# Reading a minibinder's interface with corrinoid adenosyltransferase, swap by swap

The target, a corrinoid adenosyltransferase from the Terrabacteria group: MTRKHHGDRGQTSLFDGARVSKTDGRIAALGSVDELNSALGVAMSSCPPGDHLDRLSWMQIRLFTLGSDLANPGGRARGDRITSSDVAALDTWLDGYRQSLPPLQHFILPGGTPAAASVNLARTVCRRAEREVFRLTSESTVSPYVPVFLNRLSDVLFELARALNHEAGVPENVWLGPRDRPDG

The starting binder, 70 residues long: SEEKAIENELKQILKEADEAKGEEDEEEAKKILKKAKKLYMDYLSKDLFDQDPEYDAIKKIFFEILEKLQ

Backbone model:
Amino acid sequence: MTRKHHGDRGQTSLFDGARVSKTDGRIAALGSVDELNSALGVAMSSCPPGDHLDRLSWMQIRLFTLGSDLANPGGRARGDRITSSDVAALDTWLDGYRQSLPPLQHFILPGGTPAAASVNLARTVCRRAEREVFRLTSESTVSPYVPVFLNRLSDVLFELARALNHEAGVPENVWLGPRDRPDG
Amino acid sequence: SEEKAIENELKQILKEADEAKGEEDEEEAKKILKKAKKLYMDYLSKDLFDQDPEYDAIKKIFFEILEKLQ
Repeated sequence: MTRKHHGDRGQTSLFDGARVSKTDGRIAALGSVDELNSALGVAMSSCPPGDHLDRLSWMQIRLFTLGSDLANPGGRARGDRITSSDVAALDTWLDGYRQSLPPLQHFILPGGTPAAASVNLARTVCRRAEREVFRLTSESTVSPYVPVFLNRLSDVLFELARALNHEAGVPENVWLGPRDRPDG
Repeated sequence: SEEKAIENELKQILKEADEAKGEEDEEEAKKILKKAKKLYMDYLSKDLFDQDPEYDAIKKIFFEILEKLQ
């Protein structure tokens, strides 16, 4: 049998058979998720042992699955997708952090311990990945829990960074902003 | 404020979503969903948006629209 597969190695068809802007959008989103996972790795390198570190490790594992889900939205059933259970785990932790931390009275500046500062950096990368994925949903198929997971993840990372500082005895670095108002 | 205006616009979009769902108008639902996603994505591009007092409300309204129409 002669060869029947023009572009049959798959990699050629990614750029030859698909429009560049569509391919660029998914590649950009995948790159942002990969960057996020690397940023979590940086944060973990200075995070003390305990629940926060375990949760960051879990996030890395789920982000690997999320990357696979994002790359192949029509994928297989077992472990290839972010699920409602993944989002529920984040919601549980978010509620726990919010219950254990004092409510914010002011905007806070990111920083503090090396782990908390790094988690906050990961948070902002996560927010960028969220935007890239939402943009992709307007032009391509994306599994429904992928953007929801990223949205919840950034909220968890915000509070987790606060928890790391709180447990280390590092006070919030408040931003008081402009206080001078003409009417008040 | 700009953030309060976004919240109010999303509240109006939620009303439109309720009407479109009640009338089972699938094409209107798609238009409404596209409008909500654009507004939310624009909001996400702001600095420190996740510390705005309106953030939880904006997020809640947006995801309620998604749940009704997706």

The site is mostly helical. Target F134 lies among polar neighbours such as E130, R131 and N151, with a charged stretch formed by R123, R127 and D155 and a loop bearing F107 and I108. The binder meets it with helix 2, helix 3 and the loop between them.

All structures and outcomes here are computed, and none has been checked by experiment.

## Step 1: Y40D, L44I and F49E

Is this variant predicted to weaken or strengthen the binder's association with the target?

Result: Weakens it. In the starting design, binder Y40 rests on target F134 and hydrogen-bonds to N151, L44 lies against E130 and R131, and loop residue F49 leans on R127. The variant cannot be placed reliably. Trading two rings for acids may cost too much packing, but no single swap can be blamed.

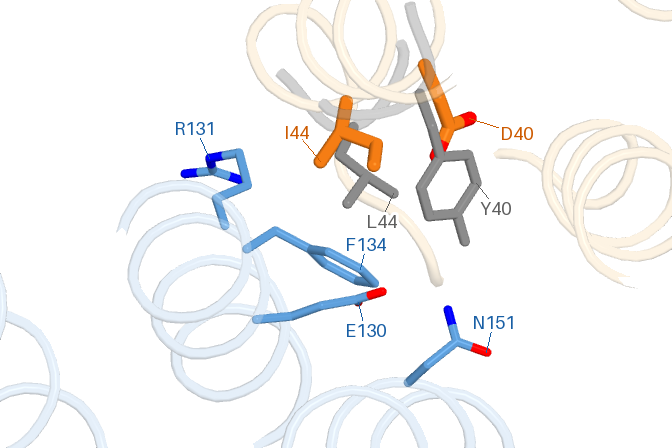
Y40D and L44I laid onto the earlier pose near target E130, R131, F134 and N151, with old side chains gray, new ones orange and target residues blue. Throughout, dashed lines are the polar contacts of just the one model drawn; the description keeps to bonds found in a majority of the models.

## Step 2: Y40F

Would replacing the running best with Y40F improve our predicted hit?

Result: No, a setback. Phenylalanine keeps the ring that covers target F134 but lacks the hydroxyl that can bond to N151. That bond may matter in this design, though the model offers no dependable pose to check.

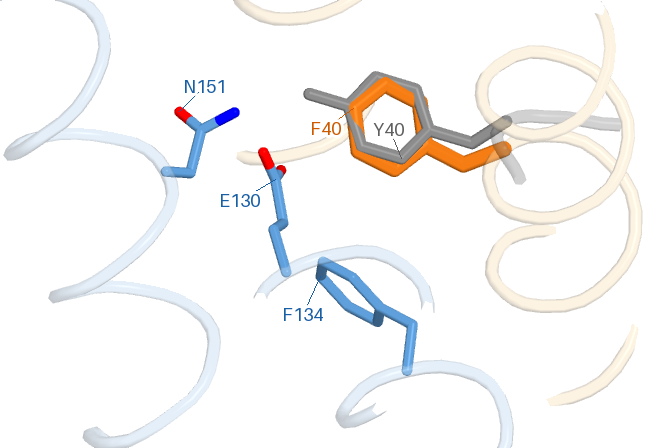
Y40F beside target E130, F134 and N151.

## Step 3: M41I

Is M41I expected to bind less or more avidly than the running best?

Result: More avidly, and the swap is kept. On helix 2, isoleucine touches target F134 and R135, just as methionine does. Elsewhere, binder F63 picks up target V148, while binder K59 loses its hydrogen bond to N151. A stiffer, branched side chain may seat the helix better, but the contacts give no clear explanation.

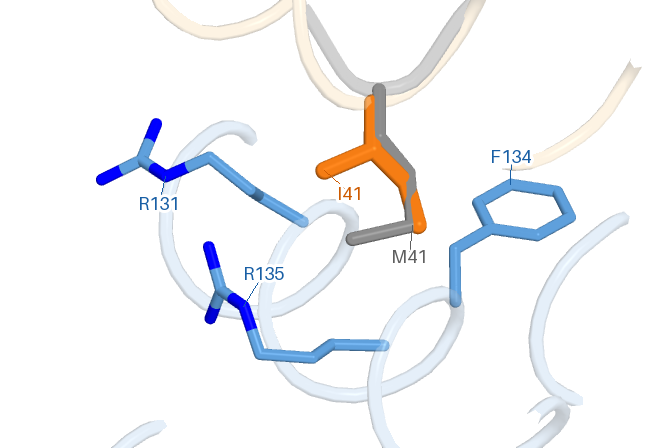
M41I with target R131, F134 and R135.

## Step 4: L44G

Does L44G weaken or strengthen the modelled association?

Result: Weakens it. Leucine lies along target E130 and R131, whereas glycine only grazes R131. Binder Y55 gains packing on R127 but loses its hydrogen bond to D155, and binder D56 loses its salt bridge to R98. Glycine probably leaves a gap and may also loosen helix 2.

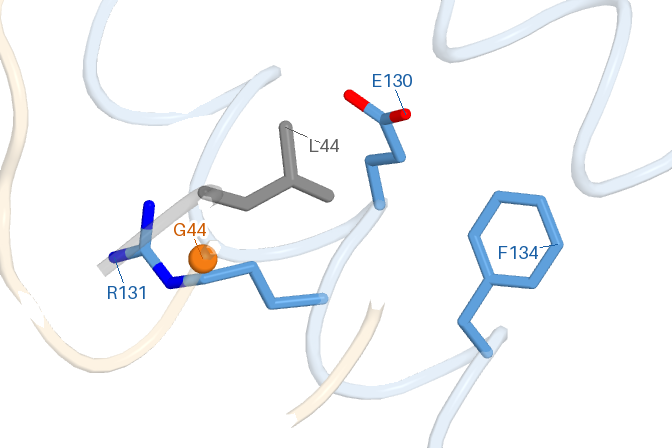
L44G facing target E130, R131 and F134.

## Step 5: Q51M, D52Q and Y55A

Would moving to this variant improve our hit in the prediction?

Result: No, a large setback. In the binder's loop, Q51 packs against target F107 and F158 and hydrogen-bonds to the I108 backbone, while D52 just brushes F107. On helix 3, Y55 touches and bonds to target D155. Neither methionine nor alanine can make those side-chain bonds, and no reliable pose emerges. The swaps' separate effects are unresolved here.

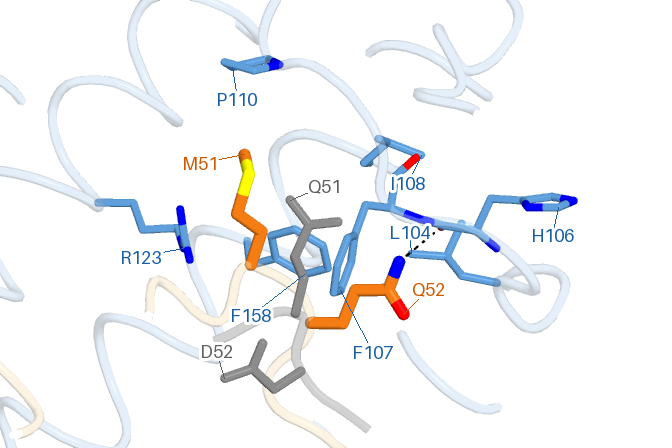
Q51M and D52Q near target F107, I108 and F158.

## Step 6: Y55N, F62I and F63N

Should we expect this variant to bind less or more avidly than the running best?

Result: Less avidly. All three rings belong to helix 3: Y55 meets target D155, F62 meets F134, and F63 spans F134, V148 and N151. With smaller replacements, the model cannot settle the binder's position. Lost packing is a plausible cause, though we cannot say which ring counts most.

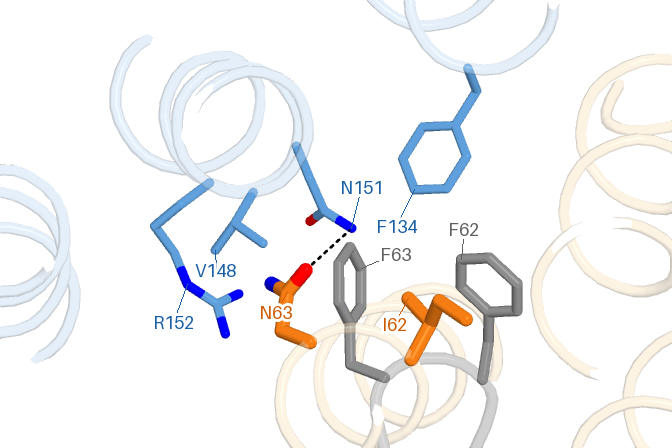
F63N and F62I by target F134, V148, N151 and R152.

## Step 7: Q51M

Is Q51M alone predicted to weaken or strengthen the association?

Result: Weakens it greatly. Methionine is close to glutamine in size and could in principle pack on target F107 and F158, but it has no amide to pair with the I108 backbone. The pose becomes uncertain, suggesting that this hydrogen bond anchors the binder's loop. This swap could by itself account for step 5.

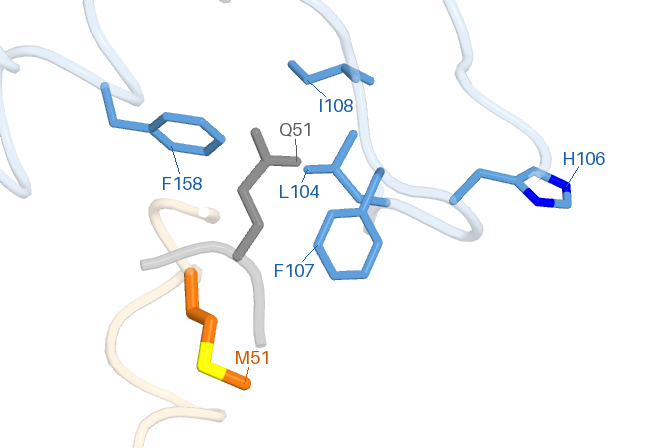
Q51M laid onto the earlier pose beside target F107, I108 and F158.

## Step 8: K59W

Would exchanging the running best for K59W improve the computed hit?

Result: No, a major setback. Binder K59 reaches from helix 3 to touch target N151 and form a salt bridge with D155. Tryptophan removes the charge and brings a rigid, bulky ring to a polar spot. Either change could explain why no trustworthy complex appears.

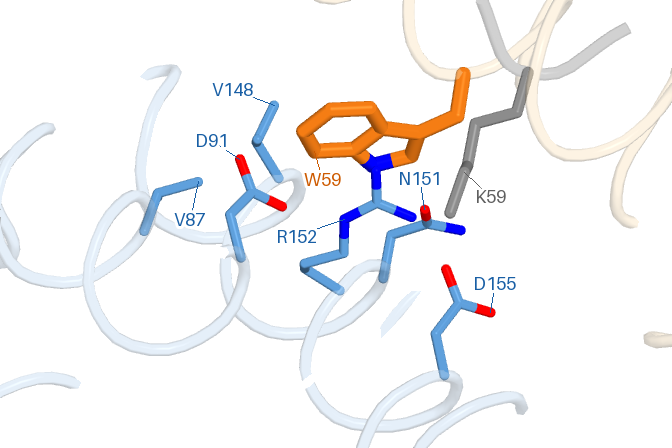
K59W near target N151, R152 and D155.

## Step 9: K37L

Does the model have K37L binding less or more avidly than the running best?

Result: Less avidly. Binder K37, on helix 2, only skims target T137 and S138, and the leucine variant has no dependable pose. Such light contacts do not explain the loss.

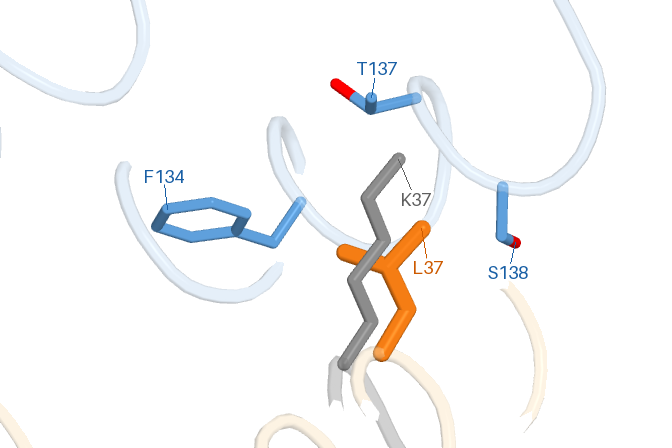
K37L next to target F134, T137 and S138.

## Step 10: Y40F, with I41 in place

Does Y40F weaken or strengthen the predicted association in this background?

Result: Strengthens it, so F40 joins the running best. The tyrosine hydrogen-bonds to target E130 and N151; phenylalanine gives up those bonds and stays on F134. Binder Y55 now bonds to N151, perhaps compensating, although binder L66 loses its packing on F134 and K59 nears the like-charged target R98.

The same swap loses in step 2, where the only sequence difference is M41. Its value appears to depend on its neighbour.

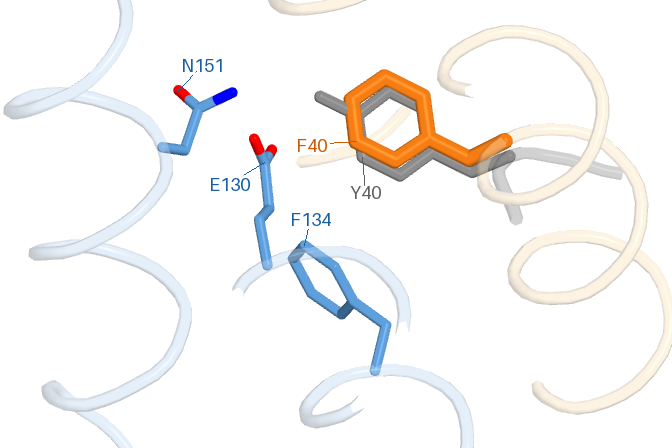
Y40F alongside target E130, F134 and N151.

## Step 11: K37L, F40I and F63N

Would adopting this variant improve our modelled hit?

Result: No, a steep setback. In the running best, binder K37 hydrogen-bonds to target T137, F40 covers F134, and F63 touches F134, V148 and N151. The swaps remove that bond and both rings, and the binder's placement becomes unreliable. Thinner packing around F134 is a reasonable suspect, but the effects cannot be separated.

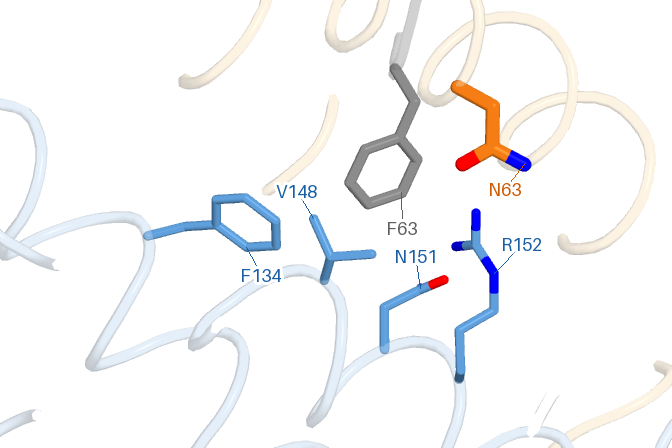
F63N laid onto the earlier pose among target F134, V148, N151 and R152.

## Step 12: K37I

Is K37I predicted to bind less or more avidly than the running best?

Result: More avidly, and I37 is carried forward. Lysine's hydrogen bond to target T137 gives way to packing across F134, T137 and S138. Binder K34 also reaches S138, and L44 gains F134 while losing a backbone hydrogen bond to R131.

Since leucine loses in step 9, greasiness alone seems insufficient. Isoleucine's branching close to the backbone may fit better, or the intervening Y40F may matter.

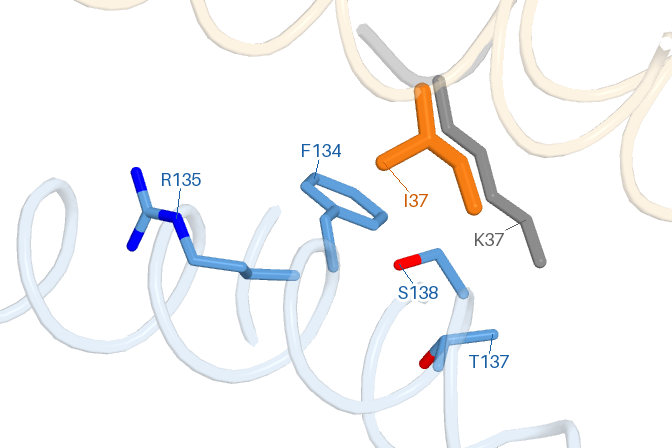
K37I against target F134, R135, T137 and S138.

## Step 13: I6F, K46L and L66F

Does this trio weaken or strengthen the computed association?

Result: Strengthens it, and all three are kept. Binder positions 6, in helix 1, and 46, in the loop, make no lasting target contact before or after. On helix 3, L66 only brushes target F134, T137 and P147, whereas F66 packs against those and V148. Binder L44 slips off F134. The larger ring filling a mostly nonpolar patch is the likeliest explanation, but L66F is never tested alone.

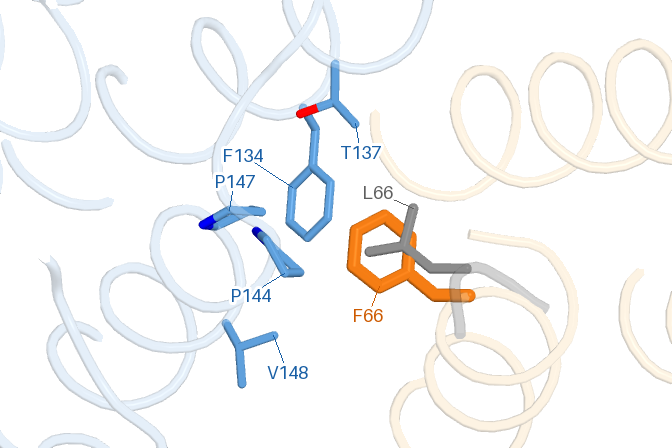
L66F with target F134, T137, P144, P147 and V148.

## Step 14: D50P

Would trading the running best for D50P improve the predicted hit?

Result: No, a large setback. Binder D50, in the loop, forms salt bridges with target R123 and R127 and packs on the latter. Proline touches F158 instead. Binder Y55 loses its hydrogen bonds to R127 and N151, and new contacts from Q51 to target L104 and K59 to N151 do not make up the difference. The arginines probably need their acidic partner, and proline may also distort the loop.

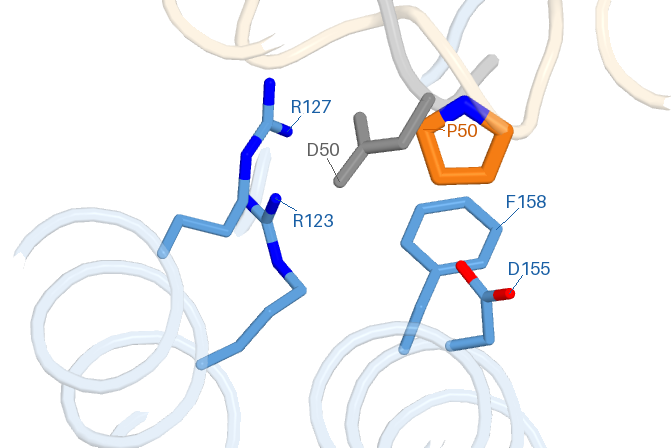
D50P near target R123, R127, D155 and F158.

## Step 15: I37K

Is I37K expected to bind less or more avidly than the running best?

Result: Less avidly. Restoring lysine brings hydrogen bonds to target T137, including its backbone, but sacrifices isoleucine's packing on F134, T137 and S138. Binder F66 also loses touch with T137. As in step 12, a snug fit seems worth more here than polar bonds.

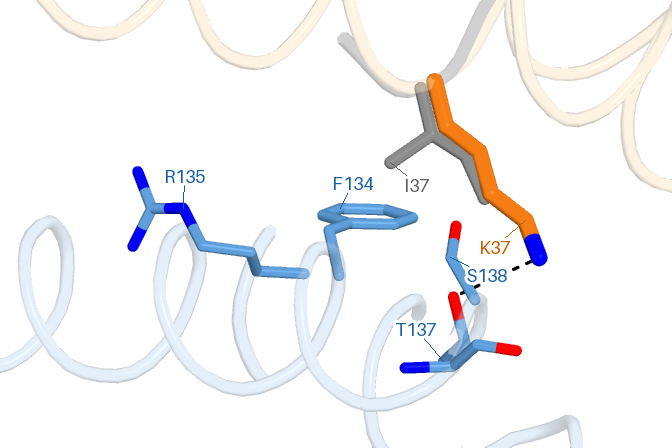
I37K beside target F134, R135, T137 and S138.

## Step 16: F49K, Q51A and F63Y

Does the model say this variant weakens or strengthens the association?

Result: Weakens it sharply, leaving no credible pose. F49K sets a positive charge where the binder's ring rests on target R127. Q51A removes the amide that bonds to the I108 backbone, and F63Y adds a hydroxyl to the ring packed on F134, V148 and N151. Step 7 makes Q51A a suspect, but any of them could contribute.

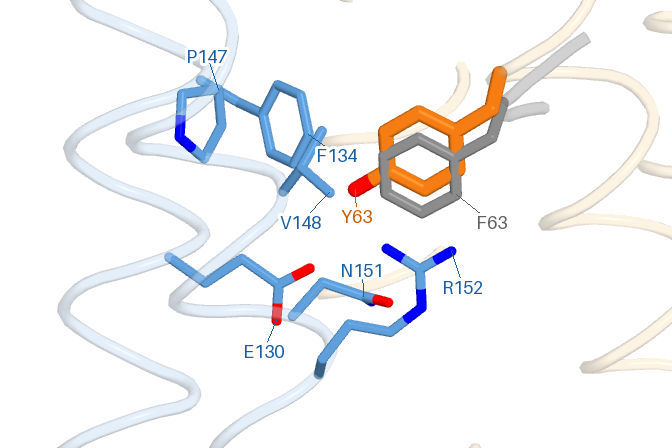
F63Y among target F134, P147, V148 and N151.

## Step 17: F62M

Would switching to F62M improve our hit as modelled?

Result: No, a setback. Binder F62 packs against target F134 from helix 3, while methionine makes only glancing contact. A flexible chain apparently cannot replace the broad face of a ring here, even though both are nonpolar.

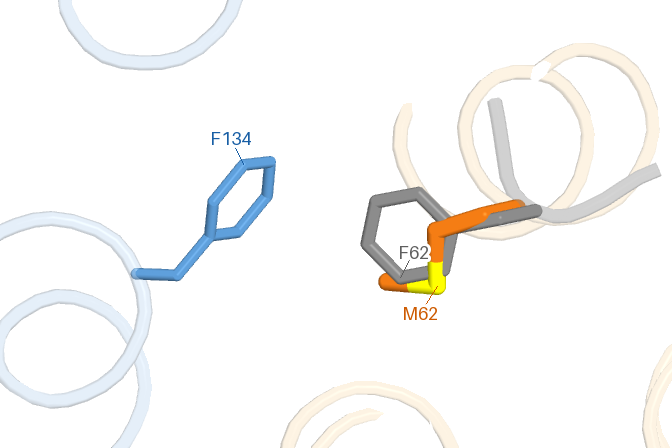
F62M and target F134.

## Step 18: F63Q

Is F63Q predicted to bind less or more avidly than the running best?

Result: Much less avidly. Binder F63 spans target F134, V148 and N151, and with glutamine the model finds no convincing placement. A polar amide is probably a poor substitute in this largely nonpolar niche, which also fits the losses of the variants containing F63N.

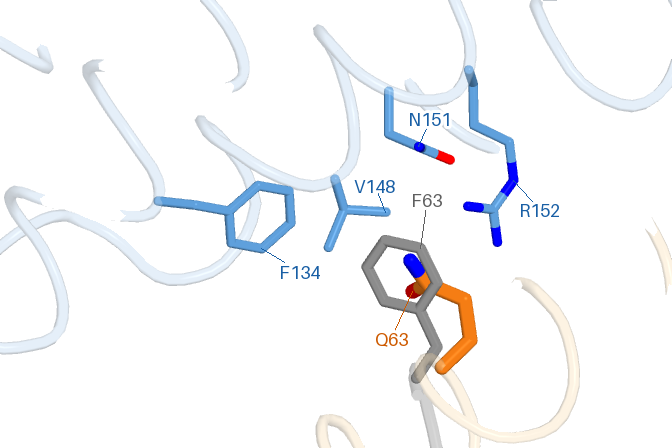
F63Q by target F134, V148, N151 and R152.

## The overall best design

The best design comes from step 13 and carries I6F, K37I, Y40F, M41I, K46L and L66F. Its predicted interface is confident, and it ranks far above the start.

Its sequence: SEEKAFENELKQILKEADEAKGEEDEEEAKKILKKAIKLFIDYLSLDLFDQDPEYDAIKKIFFEIFEKLQ

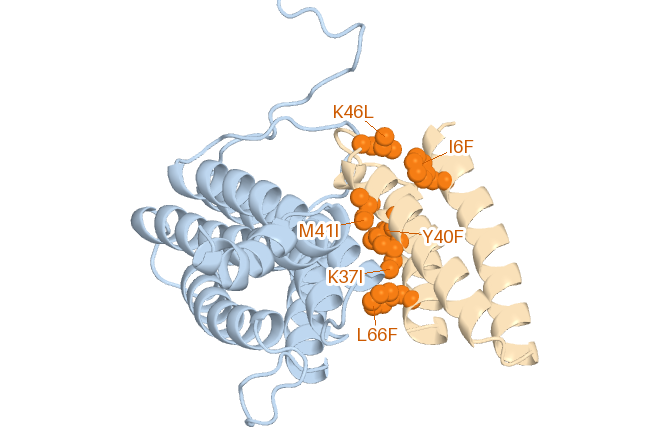
The whole final complex, with the target pale blue, the binder pale orange and side chains that differ from the start as orange spheres.

## What this target wants from a binder

The predictions favor a close-fitting nonpolar cluster around target F134. Binder helix 2 supplies isoleucines at 37 and 41 and a phenylalanine at 40, the last favored only with I41 present. Helix 3 supplies phenylalanines at 62, 63 and 66, although the support for F66 comes from a combined swap. Beside the cluster, L44 covers target E130 and R131.

Elsewhere, the predictions favor matched polar partners: binder D50 for target R123 and R127, Q51 for the I108 backbone, and K59 for D155. Binder F49 and Y55 also touch this region, but neither is changed on its own.

The swaps to avoid, by these predictions, are those that strip away packing (L44G, F62M), put a polar group into the cluster (I37K, F63Q) or remove a polar anchor (D50P, Q51M, K59W). Even similar side chains need checking in context: leucine at 37 fares differently from isoleucine, and Y40F changes from a loss to a gain with a different neighbour.